How does a small helical protein get a grip on a surface that is part oily, part charged and part bare backbone? That is the problem posed by this site on a head-tail adaptor protein from Alphaproteobacteria. Its strands display hydrophobic side chains, while a neighboring helix and loops carry charges of both signs. A binder has to cover the greasy parts while compensating any polar groups it takes away from water.

The target's sequence is: MARKPKSGAMRERLNFQIRTFVDDSYGNEVSGPFATVFTEPAQLVARAGGEAVQASRLSSVQPYTVWVRSNERTRSVTPAWRIVDARSPREFNIRTASNPDGRNGWIEFLVDDGVAT

The starting design, an 89-residue minibinder, is: SIRQIIRRLRELFREYERLMRNDRDPRALERFLRRFLEAFRELLRAMRELARARRMSREERRRLIREGARIQKRAIEVLRRLFEALDNQ

Predicted structure:
């Protein structure tokens, strides 16, 4: 399990996105593109360890932990949202969101980075 | 129903405009943001269900999807502005 970040470890900038909907002109269900709602400084840590490494090898996804400051923006994020690195095309699917210590200003997202998804 | 949610969001847009013009009290902004996010989540859920609805005519479904998408786009803009306003506190 990744440790809570130190103050200077927030080197990544991540776009937090929601899926939009569009009309496909045929009246069918169409998921539209994701739209960025906000960008947040974050720490992105590759998860290591037996179970996480094994899951990565079996599914071709890379497990990561994302840490952000807890605020009105980041508290609104659910697993239906997506995270995209602001500086690269890396996409992360959110599996869970939690505040592991229950009282401070941090949120932990368990995410997957993989070509399969 | 999606029509009720769209109507609620239109009312929330008007409330947003008043809130941002007159008094930008951070607590009022946070309370509004929570209410707005709930309506927005309901919209997204309702649009997903609407896209799968087969009991509605094609024309009515297309119209509602188009209207909902327009509302969604504006709602995202409102969320961005609310988040910026709270971030500047």
């Amino acid at each position: 399990m990744a440790r809570k970040p130190k103050s200077g470890a927030m080197r990544e900038r991540l776009n937090f996105q929601i899926r939009t909907f569009v009309d496909d002109s045929y009246g069918n269900e169409v998921s539209g593109p994701f739209a960025t709602v906000f960008t947040e400084p974050a720490q992105l840590v590759a998860r290591a360890g037996g179970e996480a490494v094994q899951a990565s090898r079996l599914s071709s996804v890379q497990p990561y932990t994302v840490w952000v400051r807890s605020n009105e923006r980041t508290r609104s994020v659910t697993p239906a949202w997506r995270i995209v690195d602001a500086r690269s095309p890396r996409e992360f699917n959110i599996r869970t969101a939690s505040n592991p210590d229950g009282r401070n200003g941090w949120i932990e997202f368990l995410v997957d980075d993989g070509v399969a998804t | 129903s999606i029509r009720q949610i769209i109507r609620r969001l239109r009312e929330l847009f008007r409330e947003y405009e008043r809130l941002m013009r007159n008094d930008r009290d951070p607590r009022a902004l946070e309370r509004f943001l929570r209410r707005f996010l709930e309506a927005f989540r309901e919209l997204l859920r309702a649009m997903r269900e609407l896209a799968r609805a087969r009991r509605m005519s094609r024309e009515e479904r297309r119209r509602l999807i188009r209207e909902g998408a327009r509302i969604q786009k504006r709602a995202i803009e409102v969320l961005r502005r609310l988040f910026e306003a709270l971030d500047n506190q």

The binder meets the target with its second and third helices. Each step mutates the baseline, meaning the best design so far. All the structures and binding changes here are computational predictions, and none has been measured.

## Step 1: Position 87

Does changing Asp87 to Glu, on the binder's third helix, sacrifice binding strength? No, predicted strength is preserved.

Asp87 forms a salt bridge with the target's Arg73. Glutamate carries the same charge on a longer arm, but here it finds no lasting partner. Losing the bridge costs little, which suggests it contributes little in this setting. The starting design remains the baseline.

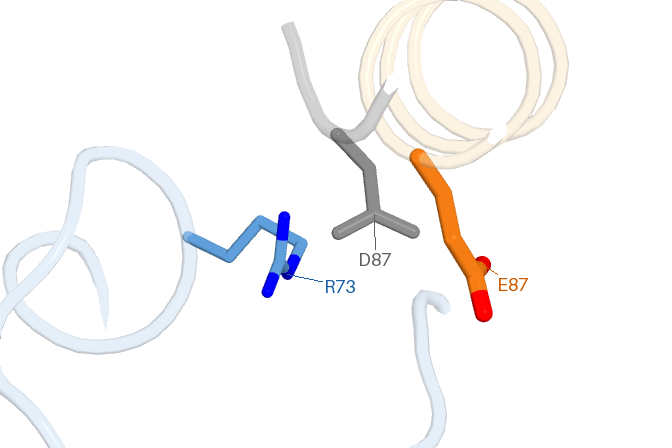
Asp87 to Glu beside the target's Arg73, with the old side chain in gray, the new one in orange and the target in blue. Here and below, any dashes link polar atoms that lie close in one sampled model; the discussion ignores those that don't recur across predictions.

## Step 2: Position 30

Should we expect Glu30 to Lys, on the binder's second helix, to keep, gain or lose binding? It is predicted to gain, and by a large margin.

Glu30 has no stable contact with the target, whereas lysine rests against the target's Glu72. No salt bridge appears, but replacing a negative charge with a positive one near that acid plausibly helps. Elsewhere, the binder's Arg41 gains a hydrogen bond to the backbone of target Ser76, its Leu44 meets target Phe21, and its Leu79 leaves target Val37. Lys30 joins the baseline.

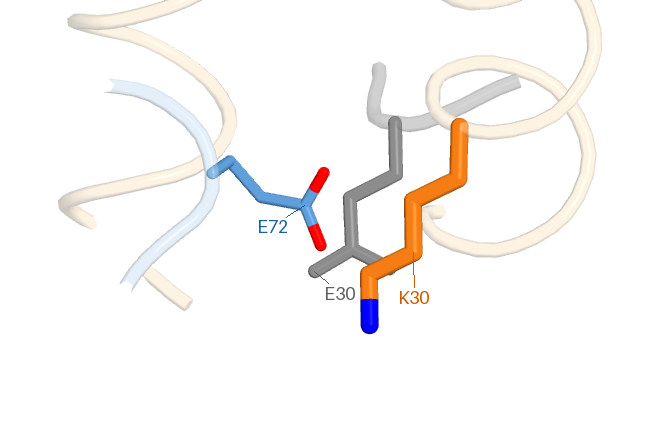
Glu30 to Lys, shown with the target's Glu72.

## Step 3: Position 44

Is Leu44 to Gln, on the second helix, predicted to strengthen or weaken binding? It is predicted to strengthen it, and Gln44 is carried forward.

Leucine lies against the target's Phe21, while glutamine only grazes that ring and the target's Ile18 and Arg19. An amide may suit a spot beside a strand's polar backbone, but these faint contacts do not explain the gain.

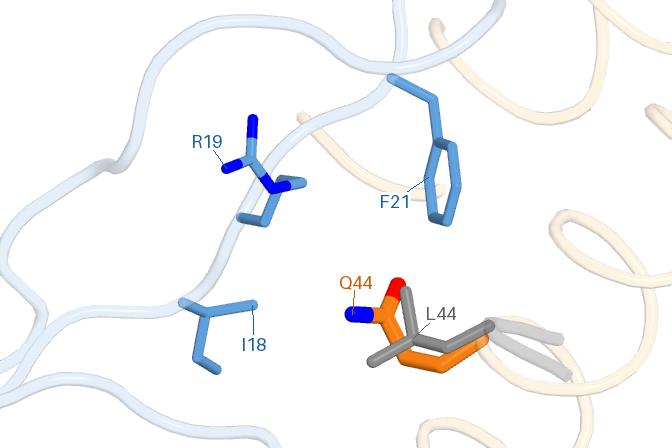
Leu44 to Gln near the target's Ile18, Arg19 and Phe21.

## Step 4: Position 37

Does changing Leu37 to Ala, also on the second helix, cost binding strength? Yes, predicted strength falls, so the baseline keeps its leucine.

Leu37 sits against Ser76 in the target's helix, and alanine's lone methyl group does not maintain that contact. The binder's Arg41 also loses its hydrogen bond to the same serine's backbone. The leucine's bulk probably fills space between the two helices.

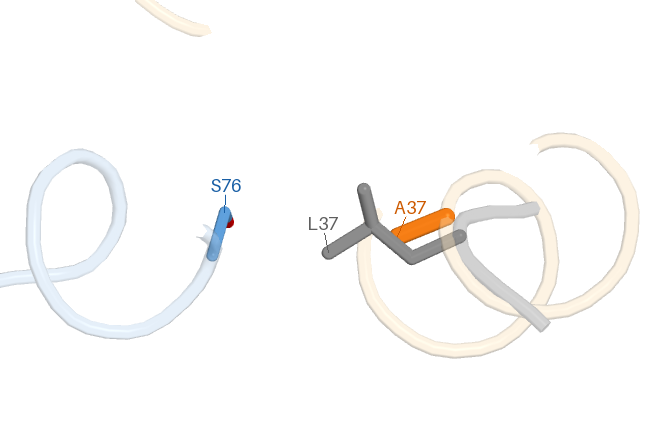
Leu37 to Ala opposite the target's Ser76.

## Step 5: Positions 51, 72 and 87

Are Ala51 to Ile, Gln72 to Asn and Asp87 to Glu together expected to keep, gain or lose binding? The prediction is a gain, and all three mutations enter the baseline.

On the second helix, Ile51 retains alanine's contact with target Val30 and also reaches target Phe21. On the third, the shorter Asn72 keeps glutamine's hydrogen bond to the backbone of target Arg19 and still touches Phe21, but gives up the bond to Phe21's backbone and the contact with target Thr20. Glu87 this time preserves the salt bridge to target Arg73.

Meanwhile, binder Gln44 gains a hydrogen bond to Arg19's backbone and binder Leu79 meets target Trp81. Binder Arg62 loses its bond to the backbone of target Ser25, and binder Ile65 leaves target Asp23. Better coverage of Phe21 is a plausible benefit, but no single mutation can take the credit.

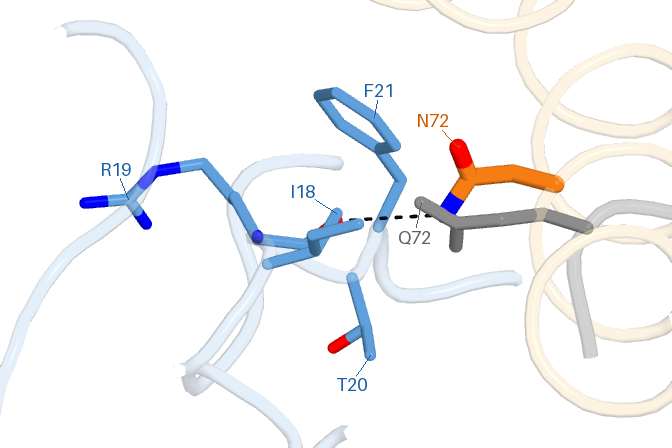
Gln72 to Asn alongside the target's Ile18, Arg19, Thr20 and Phe21.

## Step 6: Positions 66, 69 and 83

Are Arg66 to Lys, Ala69 to Leu and Phe83 to Tyr, all on the third helix, predicted to strengthen or weaken binding? They are predicted to weaken it sharply, and none is kept.

Arg66 has a salt bridge with target Asp23, which lysine merely brushes. Leu69 extends alanine's contact with target Phe21 to Val22 and Asp23. Tyr83 stays against the target's Val37, Phe38 and Arg73, and turns a simple contact with target Ser76 into a hydrogen bond.

However, binder Gln44 and Asn72 both lose their bonds to the backbone of target Arg19, and binder Leu79 parts from target Trp81. Added bulk may push the binder out of position, though the three effects cannot be separated.

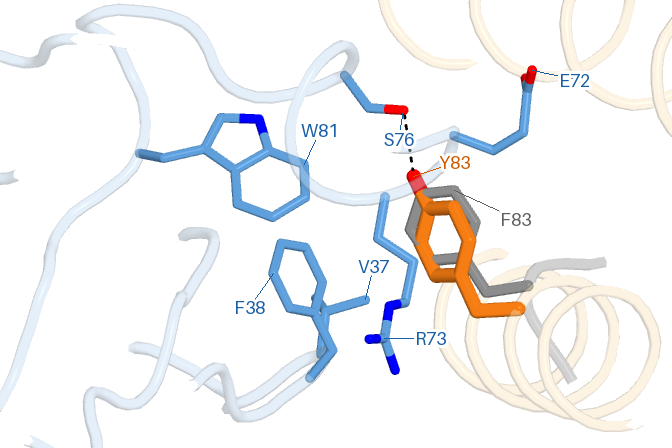
Phe83 to Tyr among the target's Val37, Phe38, Arg73, Ser76 and Trp81.

## Step 7: Position 23

Does changing the binder's own Asp23 to Pro sacrifice binding strength? No, computed strength holds.

This position lies in a binder loop, where neither residue engages the target. Proline restricts the backbone, but any stiffening brings no evident benefit, and the baseline stands.

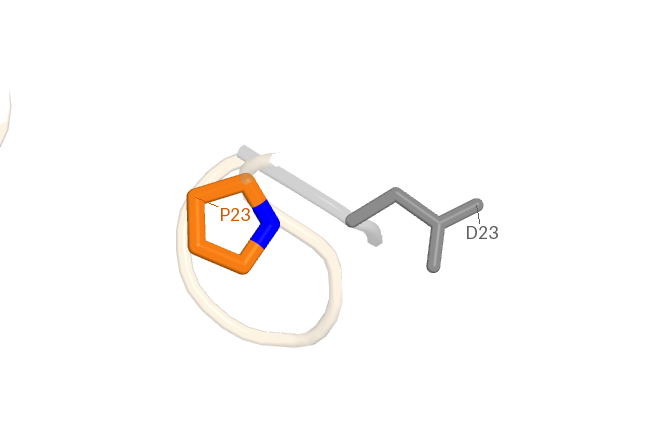
The binder's Asp23 to Pro, with no target residue close enough to draw.

## Step 8: Position 48

Would Arg48 to Glu, on the second helix, be expected to keep, gain or lose binding? It is expected to keep it.

Arginine skims the target's Ala80, and glutamate skims its Phe21. Such glancing contact may be why even a charge reversal is tolerated. The baseline retains Arg48.

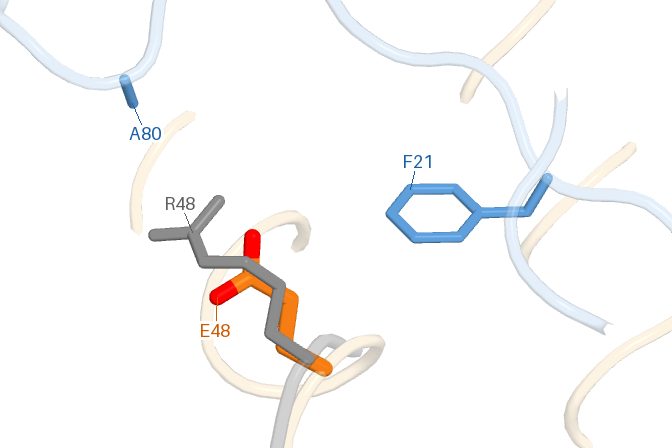
Arg48 to Glu with the target's Phe21 and Ala80.

## Step 9: Positions 44, 48 and 80

Is the combination of Gln44 to Met, Arg48 to Met and Arg80 to Glu predicted to strengthen or weaken binding? Predicted binding weakens, so the baseline is unchanged.

Met44 touches target Ile18, replacing glutamine's contact with target Phe21 and its hydrogen bond to the backbone of target Arg19. Met48 trades arginine's faint contact with target Ala80 for a place against Phe21. On the third helix, Glu80 stays beside target Val37 but lacks arginine's bond to the backbone of target Thr36. Binder Asn72 loses its bond to Arg19 too. The new greasy contacts apparently fail to repay the lost hydrogen bonds.

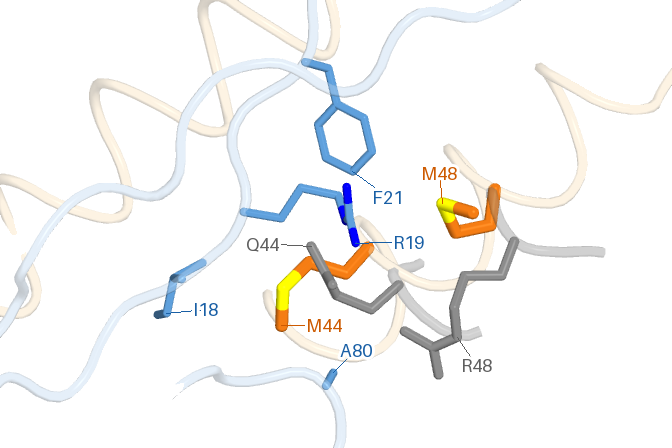
Gln44 to Met and Arg48 to Met near the target's Ile18, Arg19, Phe21 and Ala80.

## Step 10: Position 81

Does the mutation Arg81 to Glu give up binding strength? No, the modelled strength is about the same.

Although position 81 is on the binder's third helix, neither side chain makes lasting contact with the target, so its charge seems to matter little. Arg81 stays.

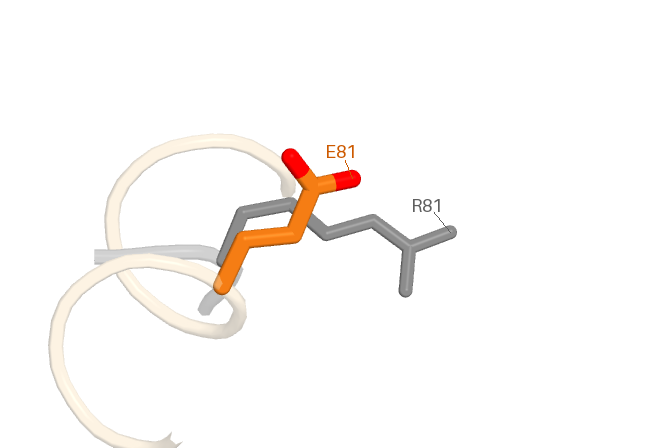
Arg81 to Glu, with no target residue near enough to appear.

## Step 11: Position 47

Should Met47 to Ile, on the second helix, keep, gain or lose binding? It is predicted to keep it.

Both flexible methionine and branched isoleucine lean on the target's Phe21. Hydrophobic contact may matter more here than exact shape. With no clear gain, Met47 remains in the baseline.

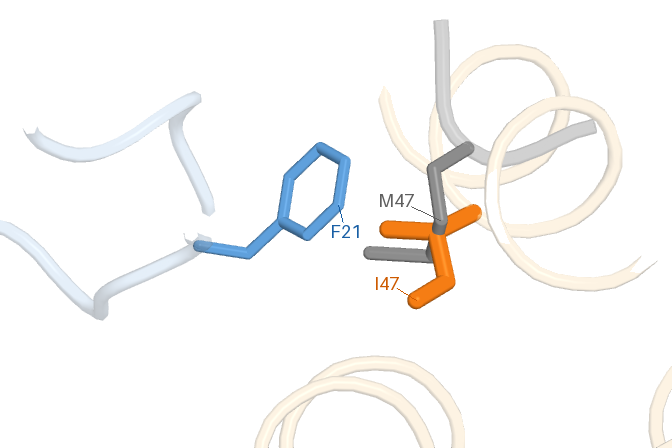
Met47 to Ile beside the target's Phe21.

## Step 12: Position 65

Is Ile65 to Lys, on the third helix, predicted to strengthen or weaken binding? Neither, as predicted binding stays about level.

In this baseline, Ile65 has no persistent target partner. The longer lysine reaches Val30 in a target loop, while binder Ile51 loses contact with target Phe21. These changes may offset each other, and the mutation is not carried forward.

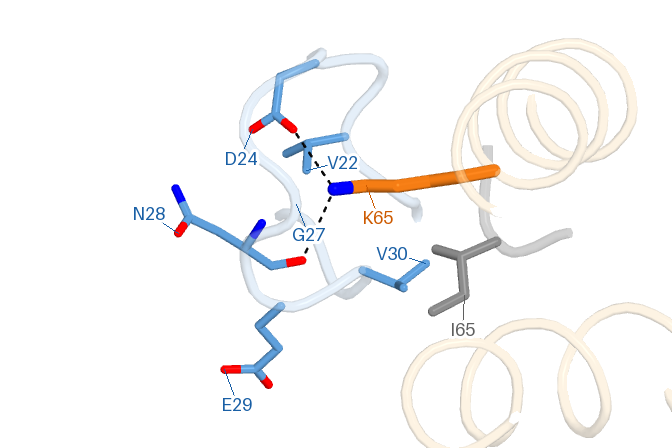
Ile65 to Lys near the target's Gly27, Asn28, Glu29 and Val30.

## Step 13: Positions 41, 44 and 51

Do Arg41 to Gln, Gln44 to Leu and Ile51 to Arg, all on the second helix, sacrifice binding strength? No, predicted strength is preserved, and the baseline stays as it is.

Gln41 loses arginine's hydrogen bond to the backbone of target Ser76 and only grazes the target's Thr78 and Ala80. Leu44 gives up the bond to target Arg19 but touches target Ile18 as well as Phe21. Arg51 keeps target Val30 and loses Phe21.

The contacts do not explain why these losses are tolerated. Glutamine's earlier advantage over leucine at position 44 may depend on its surroundings.

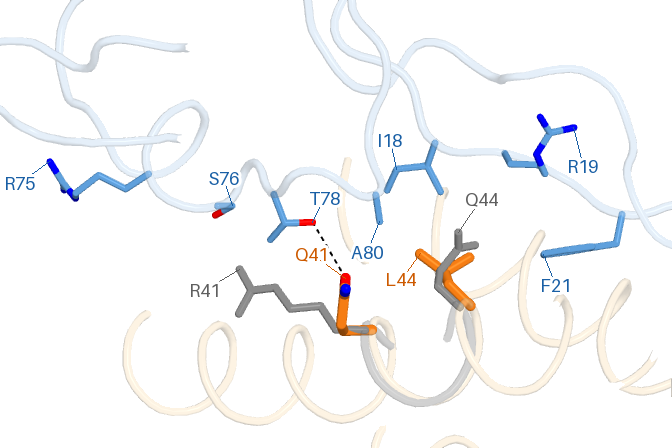
Gln44 to Leu and Arg41 to Gln with the target's Ile18, Arg19, Phe21, Ser76, Thr78 and Ala80.

## Step 14: Positions 40, 65 and 80

Is a design with Phe40 to Ile, Ile65 to Arg and Arg80 to Val expected to keep, gain or lose binding? It is expected to lose binding, and the mutations are dropped.

On the second helix, Phe40 rests on target Ile18, a contact isoleucine fails to hold. Val80 still touches target Val37 but cannot make arginine's bond to the backbone of target Thr36. Arg65, unlike the unengaged isoleucine, hydrogen bonds to the backbones of target Gly27 and Asn28 and lies against Glu29.

Elsewhere, binder Ile76 and Phe83 pick up target Thr20 and Trp81 respectively, while binder Arg41 loses target Ser76 and Thr78, and binder Ile51 loses target Phe21. The new bonds to the loop seem insufficient to offset these losses, though no one mutation can be blamed.

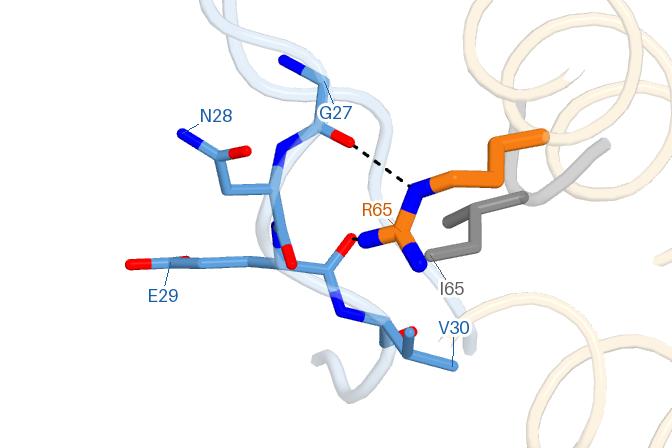
Ile65 to Arg beside the target's Gly27, Asn28, Glu29 and Val30.

## Step 15: Position 41

Does Arg41 to Gln on its own cost binding strength? No, computed strength is maintained, and the baseline keeps Arg41.

Arginine bonds to the backbone of target Ser76 and lies along target Thr78, whereas glutamine just brushes Thr78. That hydrogen bond therefore looks dispensable, which suggests that the setback in step 4 owes more to the missing leucine itself.

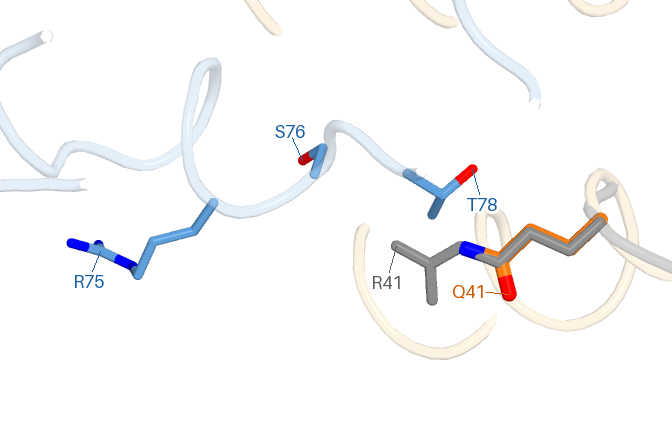
Arg41 to Gln near the target's Arg75, Ser76 and Thr78.

## Step 16: Position 87

Is Glu87 to Gln predicted to strengthen or weaken binding? Neither, since predicted binding hardly moves.

The salt bridge from the third helix to target Arg73 becomes a hydrogen bond. A neutral amide seems to serve about as well as an acid, in keeping with step 1. Glu87 stays.

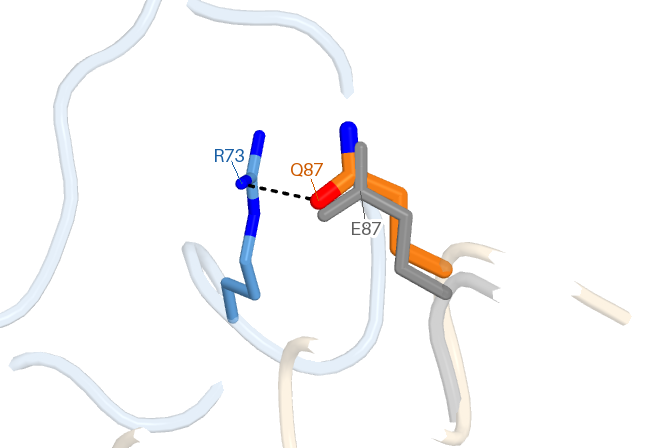
Glu87 to Gln beside the target's Arg73.

## What this target wants

The best design is the one from step 5, carrying Glu30 to Lys, Leu44 to Gln, Ala51 to Ile, Gln72 to Asn and Asp87 to Glu. It is predicted to bind far better than the start, with a confidently modelled interface.

Its sequence is: SIRQIIRRLRELFREYERLMRNDRDPRALKRFLRRFLEAFRELQRAMRELIRARRMSREERRRLIREGARINKRAIEVLRRLFEALENQ

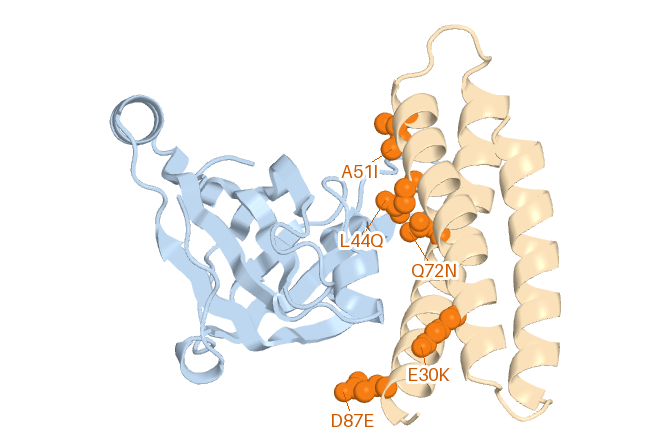
The whole final complex, with the target in pale blue, the binder in pale orange and side chains that differ from the start as orange spheres.

Along the target's helix, the predictions favor lysine at binder position 30, facing target Glu72, and a leucine's bulk at 37, against target Ser76. Along the strands, they favor hydrophobic cover: binder Phe40 on target Ile18, binder Met47, Ile51 and Ala69 around target Phe21, and binder Leu79 and Phe83 over the patch around target Val37.

The favored design mixes polar groups into that cover. Amides at binder positions 44 and 72 bond to the backbone of target Arg19, binder Arg80 bonds to that of target Thr36, and binder Arg66 pairs with target Asp23. Much of the evidence for these roles comes from combined mutations, so each is tentative. Binder positions 23, 41, 47, 48, 65, 81 and 87 tolerate the single substitutions tried.

The predictions argue against an acid at binder position 30, trimming 37 to alanine, and combinations that add contacts while giving up hydrogen bonds to the target's strands.